# Exploring a nanobody interface with a thioredoxin domain-containing protein

The target, a thioredoxin domain-containing protein: MPALNLDTDEDRIAERLRNPGTLLVACLCAEWCGTCREYRAAFDRLADAHPGACFAWIDVETHADRLDDLDVENFPTLLVEDASSVRFFGTVLPHAAIVERMLADLTALPGAPHAPKLRNLFD

The starting nanobody: QLQLVESGGGLVQAGGSLRLSCTASGSILWMGWFRQGPGKEREFVAVIFWSDGDTYYVDSVKGRFTISRDNAKNTLYLQMNSLKSEDTAVYYCAAVDGGSVRQYLYWGKGTRVTVSS

Backbone model:
Amino acid sequence: MPALNLDTDEDRIAERLRNPGTLLVACLCAEWCGTCREYRAAFDRLADAHPGACFAWIDVETHADRLDDLDVENFPTLLVEDASSVRFFGTVLPHAAIVERMLADLTALPGAPHAPKLRNLFD
Amino acid sequence: QLQLVESGGGLVQAGGSLRLSCTASGSILWMGWFRQGPGKEREFVAVIFWSDGDTYYVDSVKGRFTISRDNAKNTLYLQMNSLKSEDTAVYYCAAVDGGSVRQYLYWGKGTRVTVSS
Repeated sequence: MPALNLDTDEDRIAERLRNPGTLLVACLCAEWCGTCREYRAAFDRLADAHPGACFAWIDVETHADRLDDLDVENFPTLLVEDASSVRFFGTVLPHAAIVERMLADLTALPGAPHAPKLRNLFD
Repeated sequence: QLQLVESGGGLVQAGGSLRLSCTASGSILWMGWFRQGPGKEREFVAVIFWSDGDTYYVDSVKGRFTISRDNAKNTLYLQMNSLKSEDTAVYYCAAVDGGSVRQYLYWGKGTRVTVSS
């Protein structure tokens, strides 16, 4: 499945997330961020490699009103969310192998239990 | 807040070896090395995941560089062998903390490696 962009694909994201077991992998970025632009191709390749997960690219400035509960201080920020909790909420480097390894074992991730679940935006 | 302190940089002749270290002051999910050569963008060199020791390298250093960790000392190492002039760079230690609230990326201040021909 290709990566989805919240700007244009909100209905498709909501459709994918109707299954509560669908893993959400969101990259939170801004257009002015050079590191984000470098990472976009790697994020798209990761999405193609993980068709069971919903990969969502989110420009935080475009969607600021909806995201004010998320404290995004640095870019790129990755949020990985399973059915029960946010498993990772933190800054990532633009290197796909690191994210691929993180996704291979979600139980090894430290979690972010107080982070708001991003899928709640699509209820 | 995670603190990172690098050491081990210096001047070395081509074909030589250096060992870099980076000591962290907290819980780690992964640590890695990045480098920035003259006039170049910062590039990935190697990463190690703290829980199981899994490693990944950029192709240009495979077989020459070895990343490792010492869990007891909370210390990351980079053994650099068969050094080439194109390995000349400032080497940065990077880490994502293993904290259970947020996982932030931290950078060291860098250590300079110069490989003379």

The site spans a target strand (F88 to T91), a helix carrying I98, R101 and M102, and nearby loops with hydrophobic L93, L109 and P110 and acidic D71 and E73. Residues are numbered sequentially along each chain, without an antibody scheme.

Every structure and outcome here is computed; nothing is measured. Each step swaps residues in the binder and compares the result with the baseline, the best design so far.

## Step 1: R102P+Q103R

Binder R102 hydrogen-bonds to the backbone of target D71 and F89, while binder Q103 pairs with the target strand. Would this variant outcompete the baseline?

Prediction: Plausibly not; they look evenly matched, so the baseline stays. P102 gives up the arginine's hydrogen bonds, but R103 keeps the strand pairing and binder V101 settles against target F89 and A112. Gains and losses may cancel.

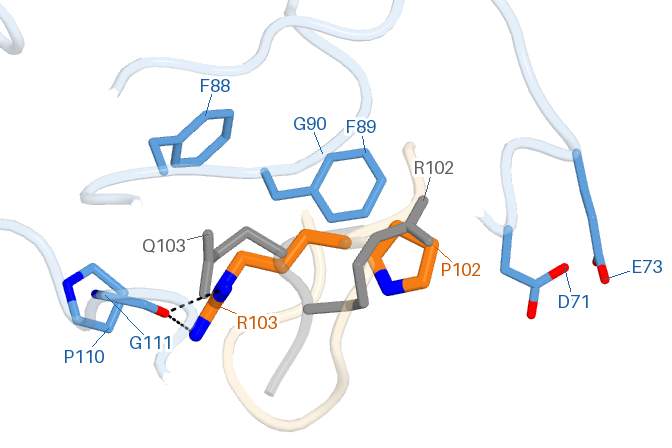
R102P+Q103R near target D71, F88 and F89, with old side chains gray, new ones orange and target residues blue. Only one of the repeated predictions is pictured each time, with dashes for its possible hydrogen bonds; only those that persist from model to model count as bonds in the text.

## Step 2: D52W+Q103V

Binder D52 forms a salt bridge with target R101, and Q103 rests against target F88 and P110. In which direction does this pair push binding?

Prediction: Steeply downward, with no reliable bound arrangement. Losing the charge pair could be responsible, as could losing glutamine's polar reach.

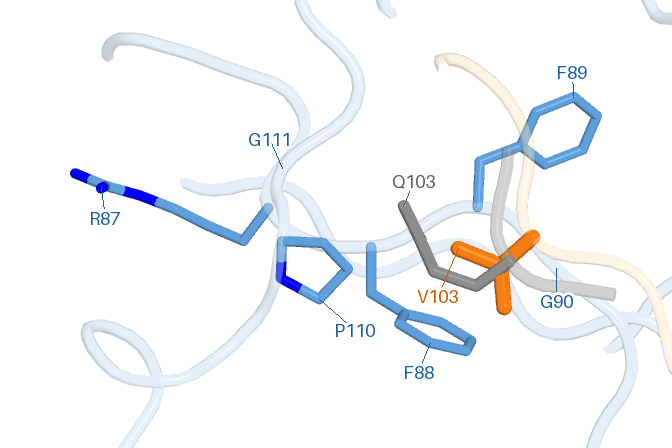
Q103V beside target F88, F89 and P110.

## Step 3: Q103R

Besides pairing with the strand, binder Q103 hydrogen-bonds to the backbone of target F89 and G111. True or false: arginine here makes a weaker binder?

Prediction: True, much weaker, and its placement becomes uncertain. The same swap is tolerated alongside R102P, so proline may shape the loop to accommodate arginine, or help by removing a neighboring positive charge.

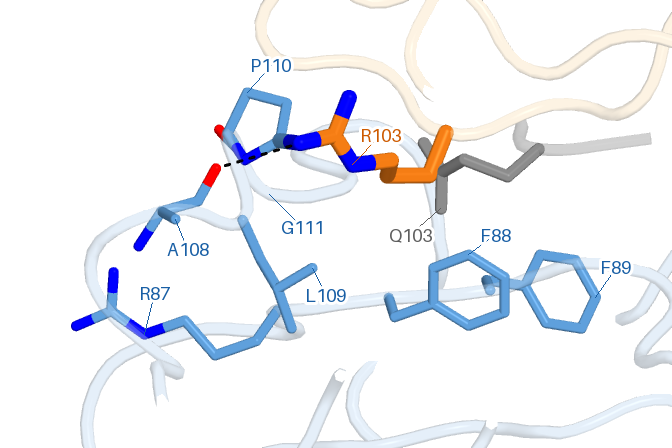
Q103R among target F88, F89, P110 and G111.

## Step 4: F49M

Binder F49 lies against I98, R101 and M102 on the target helix. Does methionine here gain or lose affinity?

Prediction: It loses a great deal, and no convincing complex emerges. Methionine is hydrophobic too, which suggests that the flat, rigid shape of phenylalanine matters.

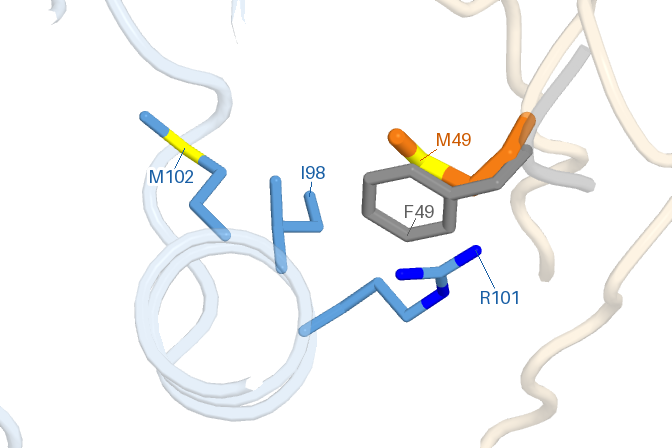
F49M facing target I98, R101 and M102.

## Step 5: L29S+F49Y

Binder L29 touches target F88, L109 and P110, while F49 sits on the helix. Is this variant worth synthesizing for tighter binding?

Prediction: No, it probably binds far worse. It finds no dependable position on the target. Both swaps add a hydroxyl near hydrophobic surface, where shedding water may be costly, and serine also covers less than leucine.

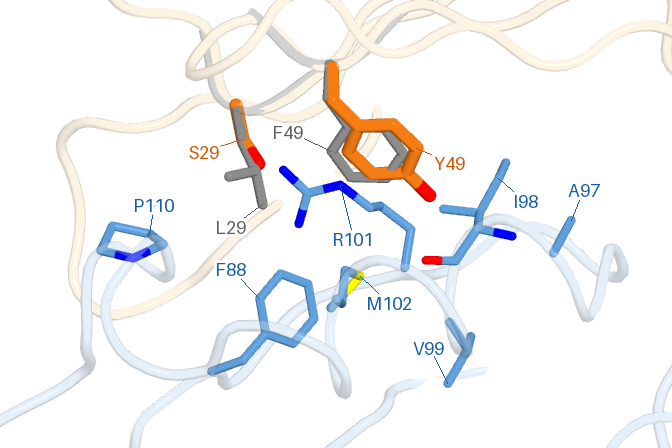
L29S+F49Y laid onto the earlier design's pose, near target F88, I98, R101 and P110.

## Step 6: F49Y+V101I

Binder F49 contacts the target helix, whereas binder V101 only grazes target G111 and A112. Would this variant beat the baseline to the target?

Prediction: No, it would plausibly lose by a wide margin, and how it docks is unclear. Tyrosine is a suspect again, though the larger isoleucine could also disturb its loop.

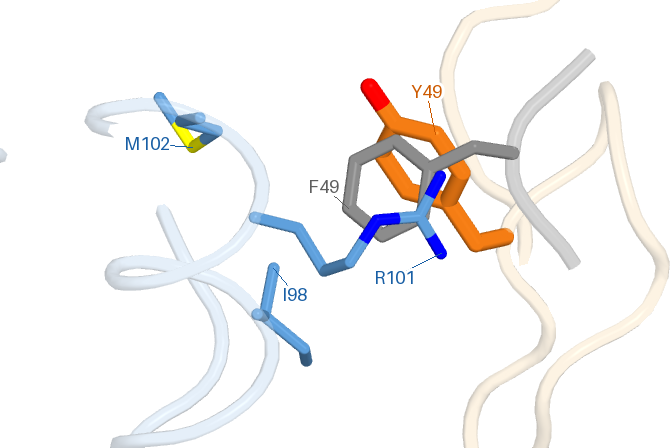
F49Y beside target I98, R101 and M102.

## Step 7: Q103F+Y104N

Binder Q103 hydrogen-bonds along the target strand, and Y104 leans on target E73. Which way do these swaps move binding?

Prediction: Far downward, leaving no trustworthy contacts to inspect. Phenylalanine cannot make glutamine's side-chain hydrogen bonds, and asparagine may be too short to replace tyrosine's contact.

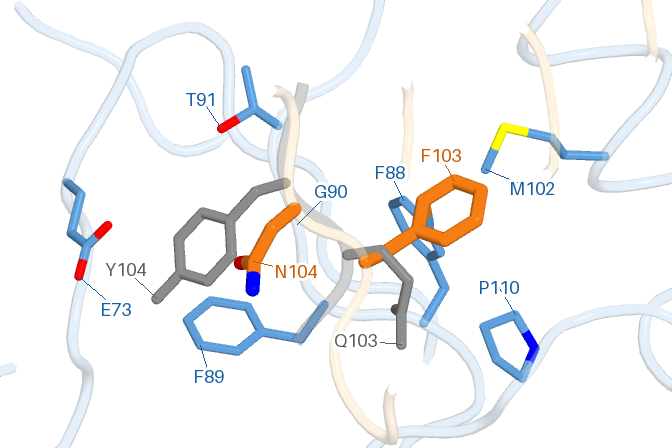
Q103F+Y104N near target E73, F88, F89 and T91.

## Step 8: F49V

Valine replaces the binder ring that spans target I98, R101 and M102. True or false: this weakens binding?

Prediction: True, it is weaker, though the drop is smaller than with methionine. A short, branched side chain probably cannot cover the same surface. With the bound geometry unresolved, contacts cannot explain why it costs less.

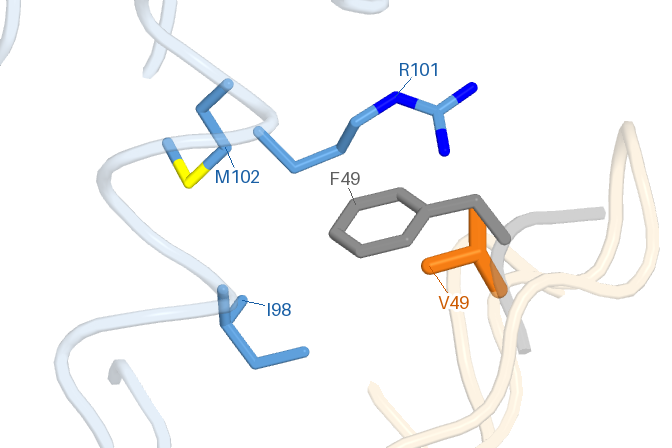
F49V opposite target I98, R101 and M102.

## Step 9: D52L+L105I

Binder D52 pairs with target R101, and binder L105 nestles against target T91 and L93. Is affinity gained or lost?

Prediction: Much is lost, and the binder has no well-defined placement. Leucine cannot form the salt bridge, and isoleucine branches closer to the backbone than the residue it replaces. Either change might do the damage.

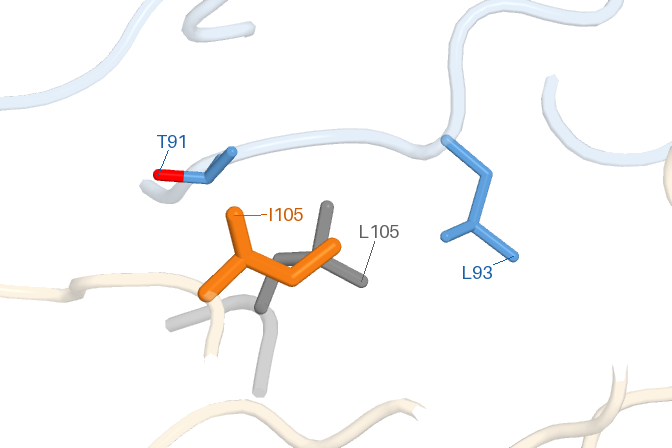
L105I next to target T91 and L93.

## Step 10: D54E+R102Q

Binder D54 also forms a salt bridge with target R101, while binder R102 bonds to the backbone of target D71 and F89. Is this variant worth making for a tighter grip?

Prediction: Yes, it likely binds better, and it becomes the baseline. E54 keeps the salt bridge. Q102 still bonds to target D71 and touches F89, but loses the hydrogen bond to the latter. Glutamate's extra reach may help, although the contacts offer no clear explanation.

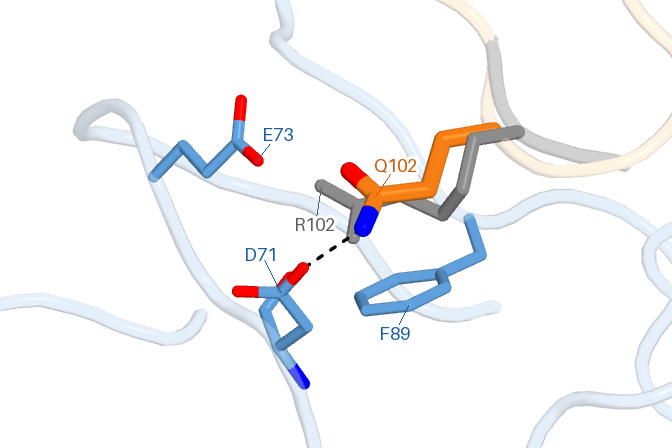
R102Q near target D71, E73 and F89.

## Step 11: F49Y+A94L

In the new baseline, binder F49 touches target I98 and R101, and binder A94 just brushes target L93. Would this variant outcompete it?

Prediction: No, it would plausibly lose. L94 now presses against target L93, but Y49 keeps only target R101. The lost contact with target I98 may outweigh the added packing.

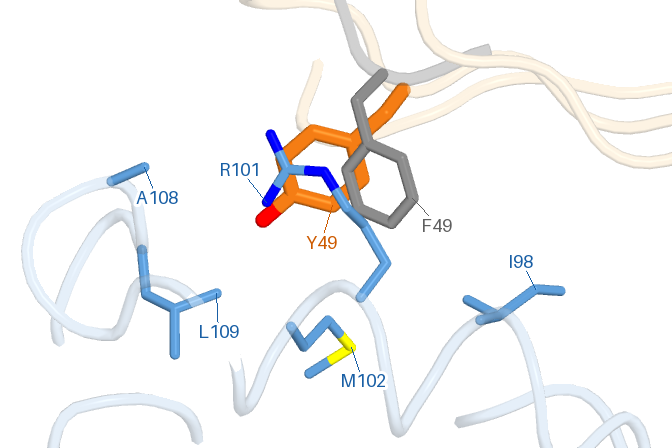
F49Y alongside target I98, R101 and M102.

## Step 12: F49G

Glycine removes the binder side chain that meets target I98 and R101. Where does that push binding?

Prediction: Sharply downward, with no credible docked structure. The missing ring probably leaves a gap, and glycine may also loosen the binder's backbone.

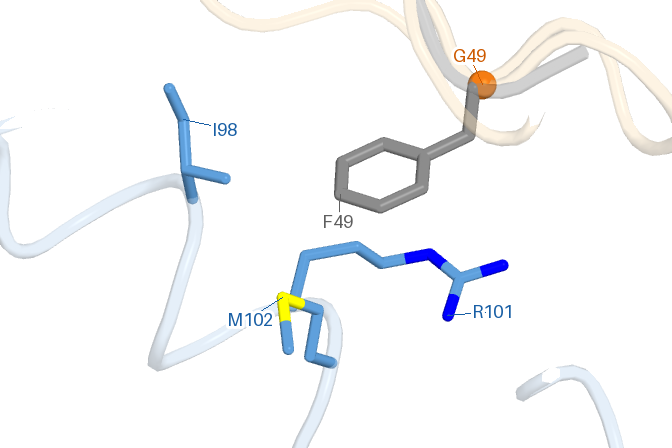
F49G superimposed on the earlier design's pose, with target I98, R101 and M102.

## Step 13: Y104R

Binder Y104 rests against the acidic target residue E73. True or false: arginine here weakens the binder?

Prediction: False, it binds more strongly, and Y104R joins the baseline. R104 forms a salt bridge with target E73, which binder Q102 now touches too. This lone swap earns the credit, most likely by matching a negative charge with a positive one.

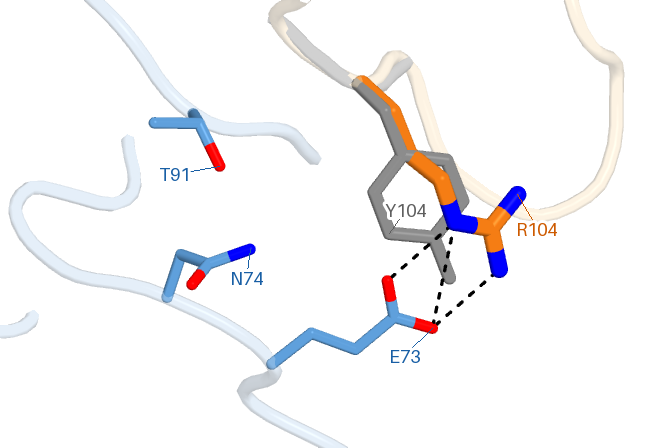
Y104R near target E73, N74 and T91.

## Step 14: W30M+V96Y

Binder W30 covers target L93 and I98, and binder V96 meets target F88. Does the variant gain or lose affinity?

Prediction: It loses affinity. M30 trades target L93 for M102, while Y96 adds packing and hydrogen bonds at target T91 and L93. However, binder Q103 loses its backbone bond to target T91, and binder D52 comes close to the similarly charged target D105. The new contacts may come at the expense of the overall fit.

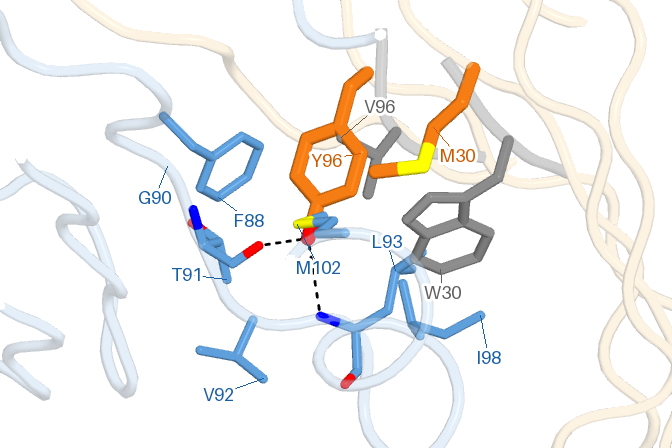
W30M+V96Y among target F88, T91, L93, I98 and M102.

## Step 15: F49W+L105V

Binder F49 contacts target I98, R101 and M102, and L105 sits on target T91 and L93. Does this variant merit synthesis as a tighter binder?

Prediction: No, it probably binds much worse, and its position cannot be pinned down. Tryptophan may crowd the helix, valine may fall short of leucine's partners, or both.

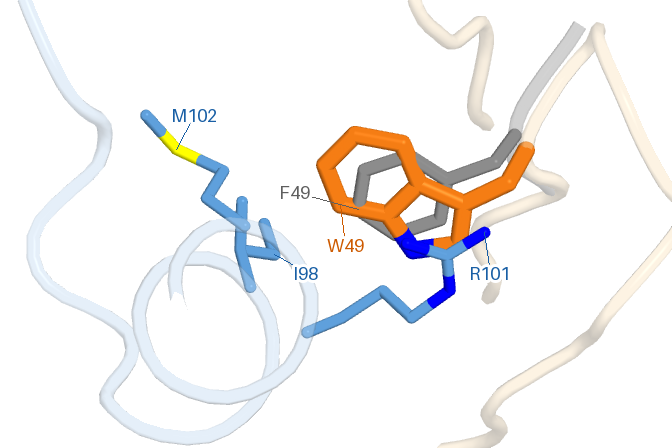
F49W facing target I98, R101 and M102.

## Step 16: E54Y+G98W

Binder E54 holds a salt bridge with target R101, while binder G98 scarcely reaches target P110. Would this variant win a contest with the baseline?

Prediction: Yes, plausibly, and both swaps carry forward. Y54 lies against target R101 in place of the salt bridge, and W98 covers target L109 and P110. Burying that hydrophobic loop is a reasonable explanation, but neither swap is tested alone.

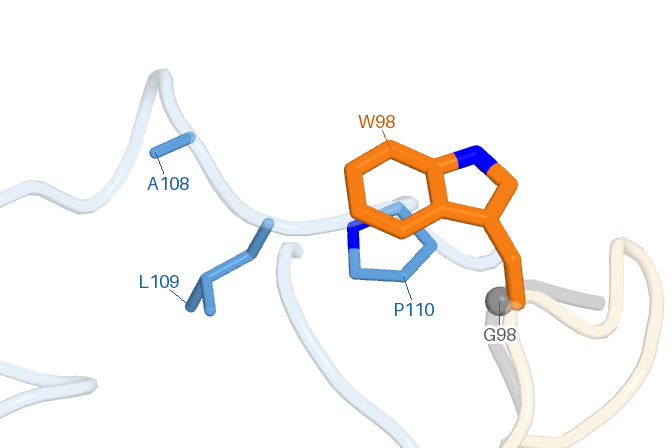
G98W beside target A108, L109 and P110.

## Step 17: F49W+L105Y

Binder F49 now touches target R101 and M102, with L105 still on target T91 and L93. In which direction do these larger side chains push binding?

Prediction: Strongly downward. W49 exchanges target M102 for I98, Y105 adds target V92, and binder W30 reaches target M102. Meanwhile, binder L29 loses target L109 and binder F44 loses target I98. The extra bulk may unsettle the surrounding packing.

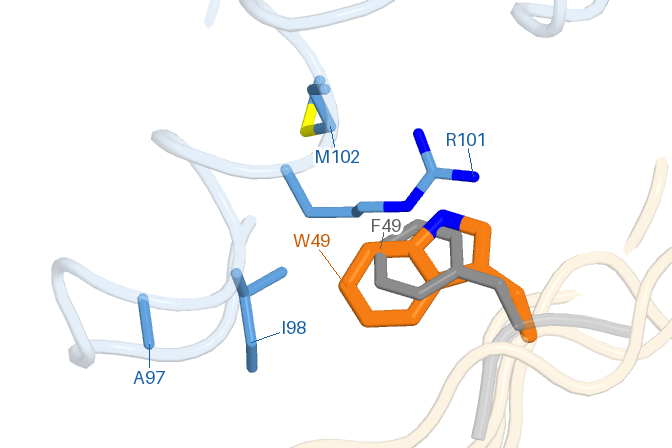
F49W near target A97, I98, R101 and M102.

## Step 18: Q102N+Q103S

Binder Q102 hydrogen-bonds to the target backbone at D71, and Q103 does so at F89 and G111. True or false: shortening both weakens binding?

Prediction: True, and by a lot. Strand pairing survives and binder W98 gains target A108, but those side-chain hydrogen bonds vanish, along with the pair's packing on target E73 and P110. Polarity apparently needs enough reach to be useful here.

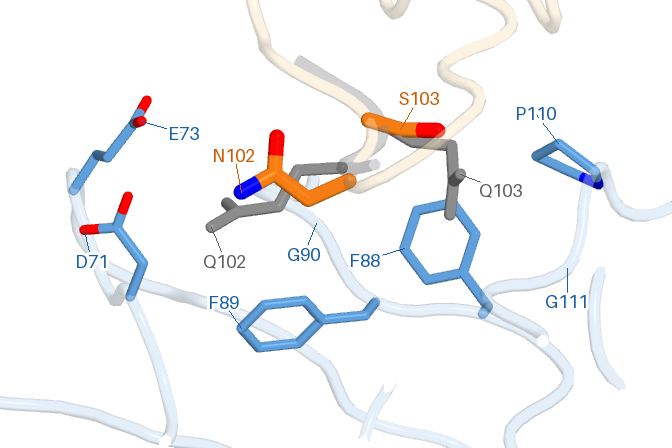
Q102N+Q103S among target D71, E73, F89, P110 and G111.

## The resulting design: D54Y+G98W+R102Q+Y104R

The best design overall comes from step 16: QLQLVESGGGLVQAGGSLRLSCTASGSILWMGWFRQGPGKEREFVAVIFWSDGYTYYVDSVKGRFTISRDNAKNTLYLQMNSLKSEDTAVYYCAAVDWGSVQQRLYWGKGTRVTVSS

It is predicted to bind far better than the starting nanobody, with moderate confidence in the modelled interface.

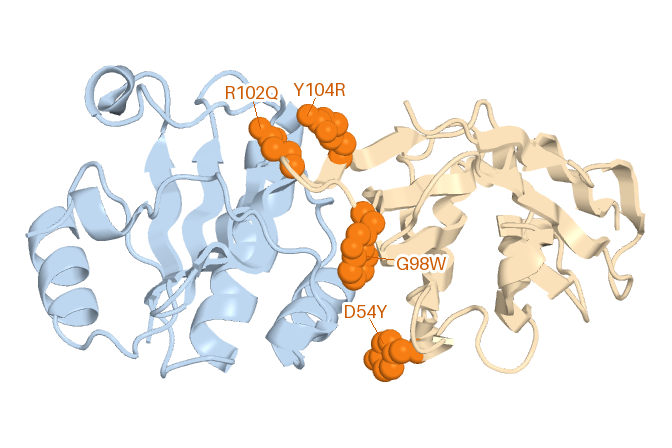
The whole final complex, with the target pale blue, the binder pale orange and the side chains changed from the start as orange spheres.

## What this target wants

Along the target strand, the predictions favor backbone pairing through binder position 103, with glutamine there and at 102 to reach the target's backbone. Arginine at binder 104, opposite target E73, is the only predicted gain traced to a single swap.

At the target helix, they favor phenylalanine at binder 49. Methionine, valine and glycine each lower predicted binding, as does every pair containing tyrosine or tryptophan there. Target R101 appears well served by acidic D52 and aromatic Y54 on the binder.

Over the target's hydrophobic surface, the favored design adds W98 and keeps L29, W30, V96 and L105. The evidence for these binder positions, as for 52, 54 and 102, comes from paired swaps.

The predictions argue against replacing binder F49, removing the charge at 52, shortening the glutamines together, or adding bulk that disturbs the strand pairing.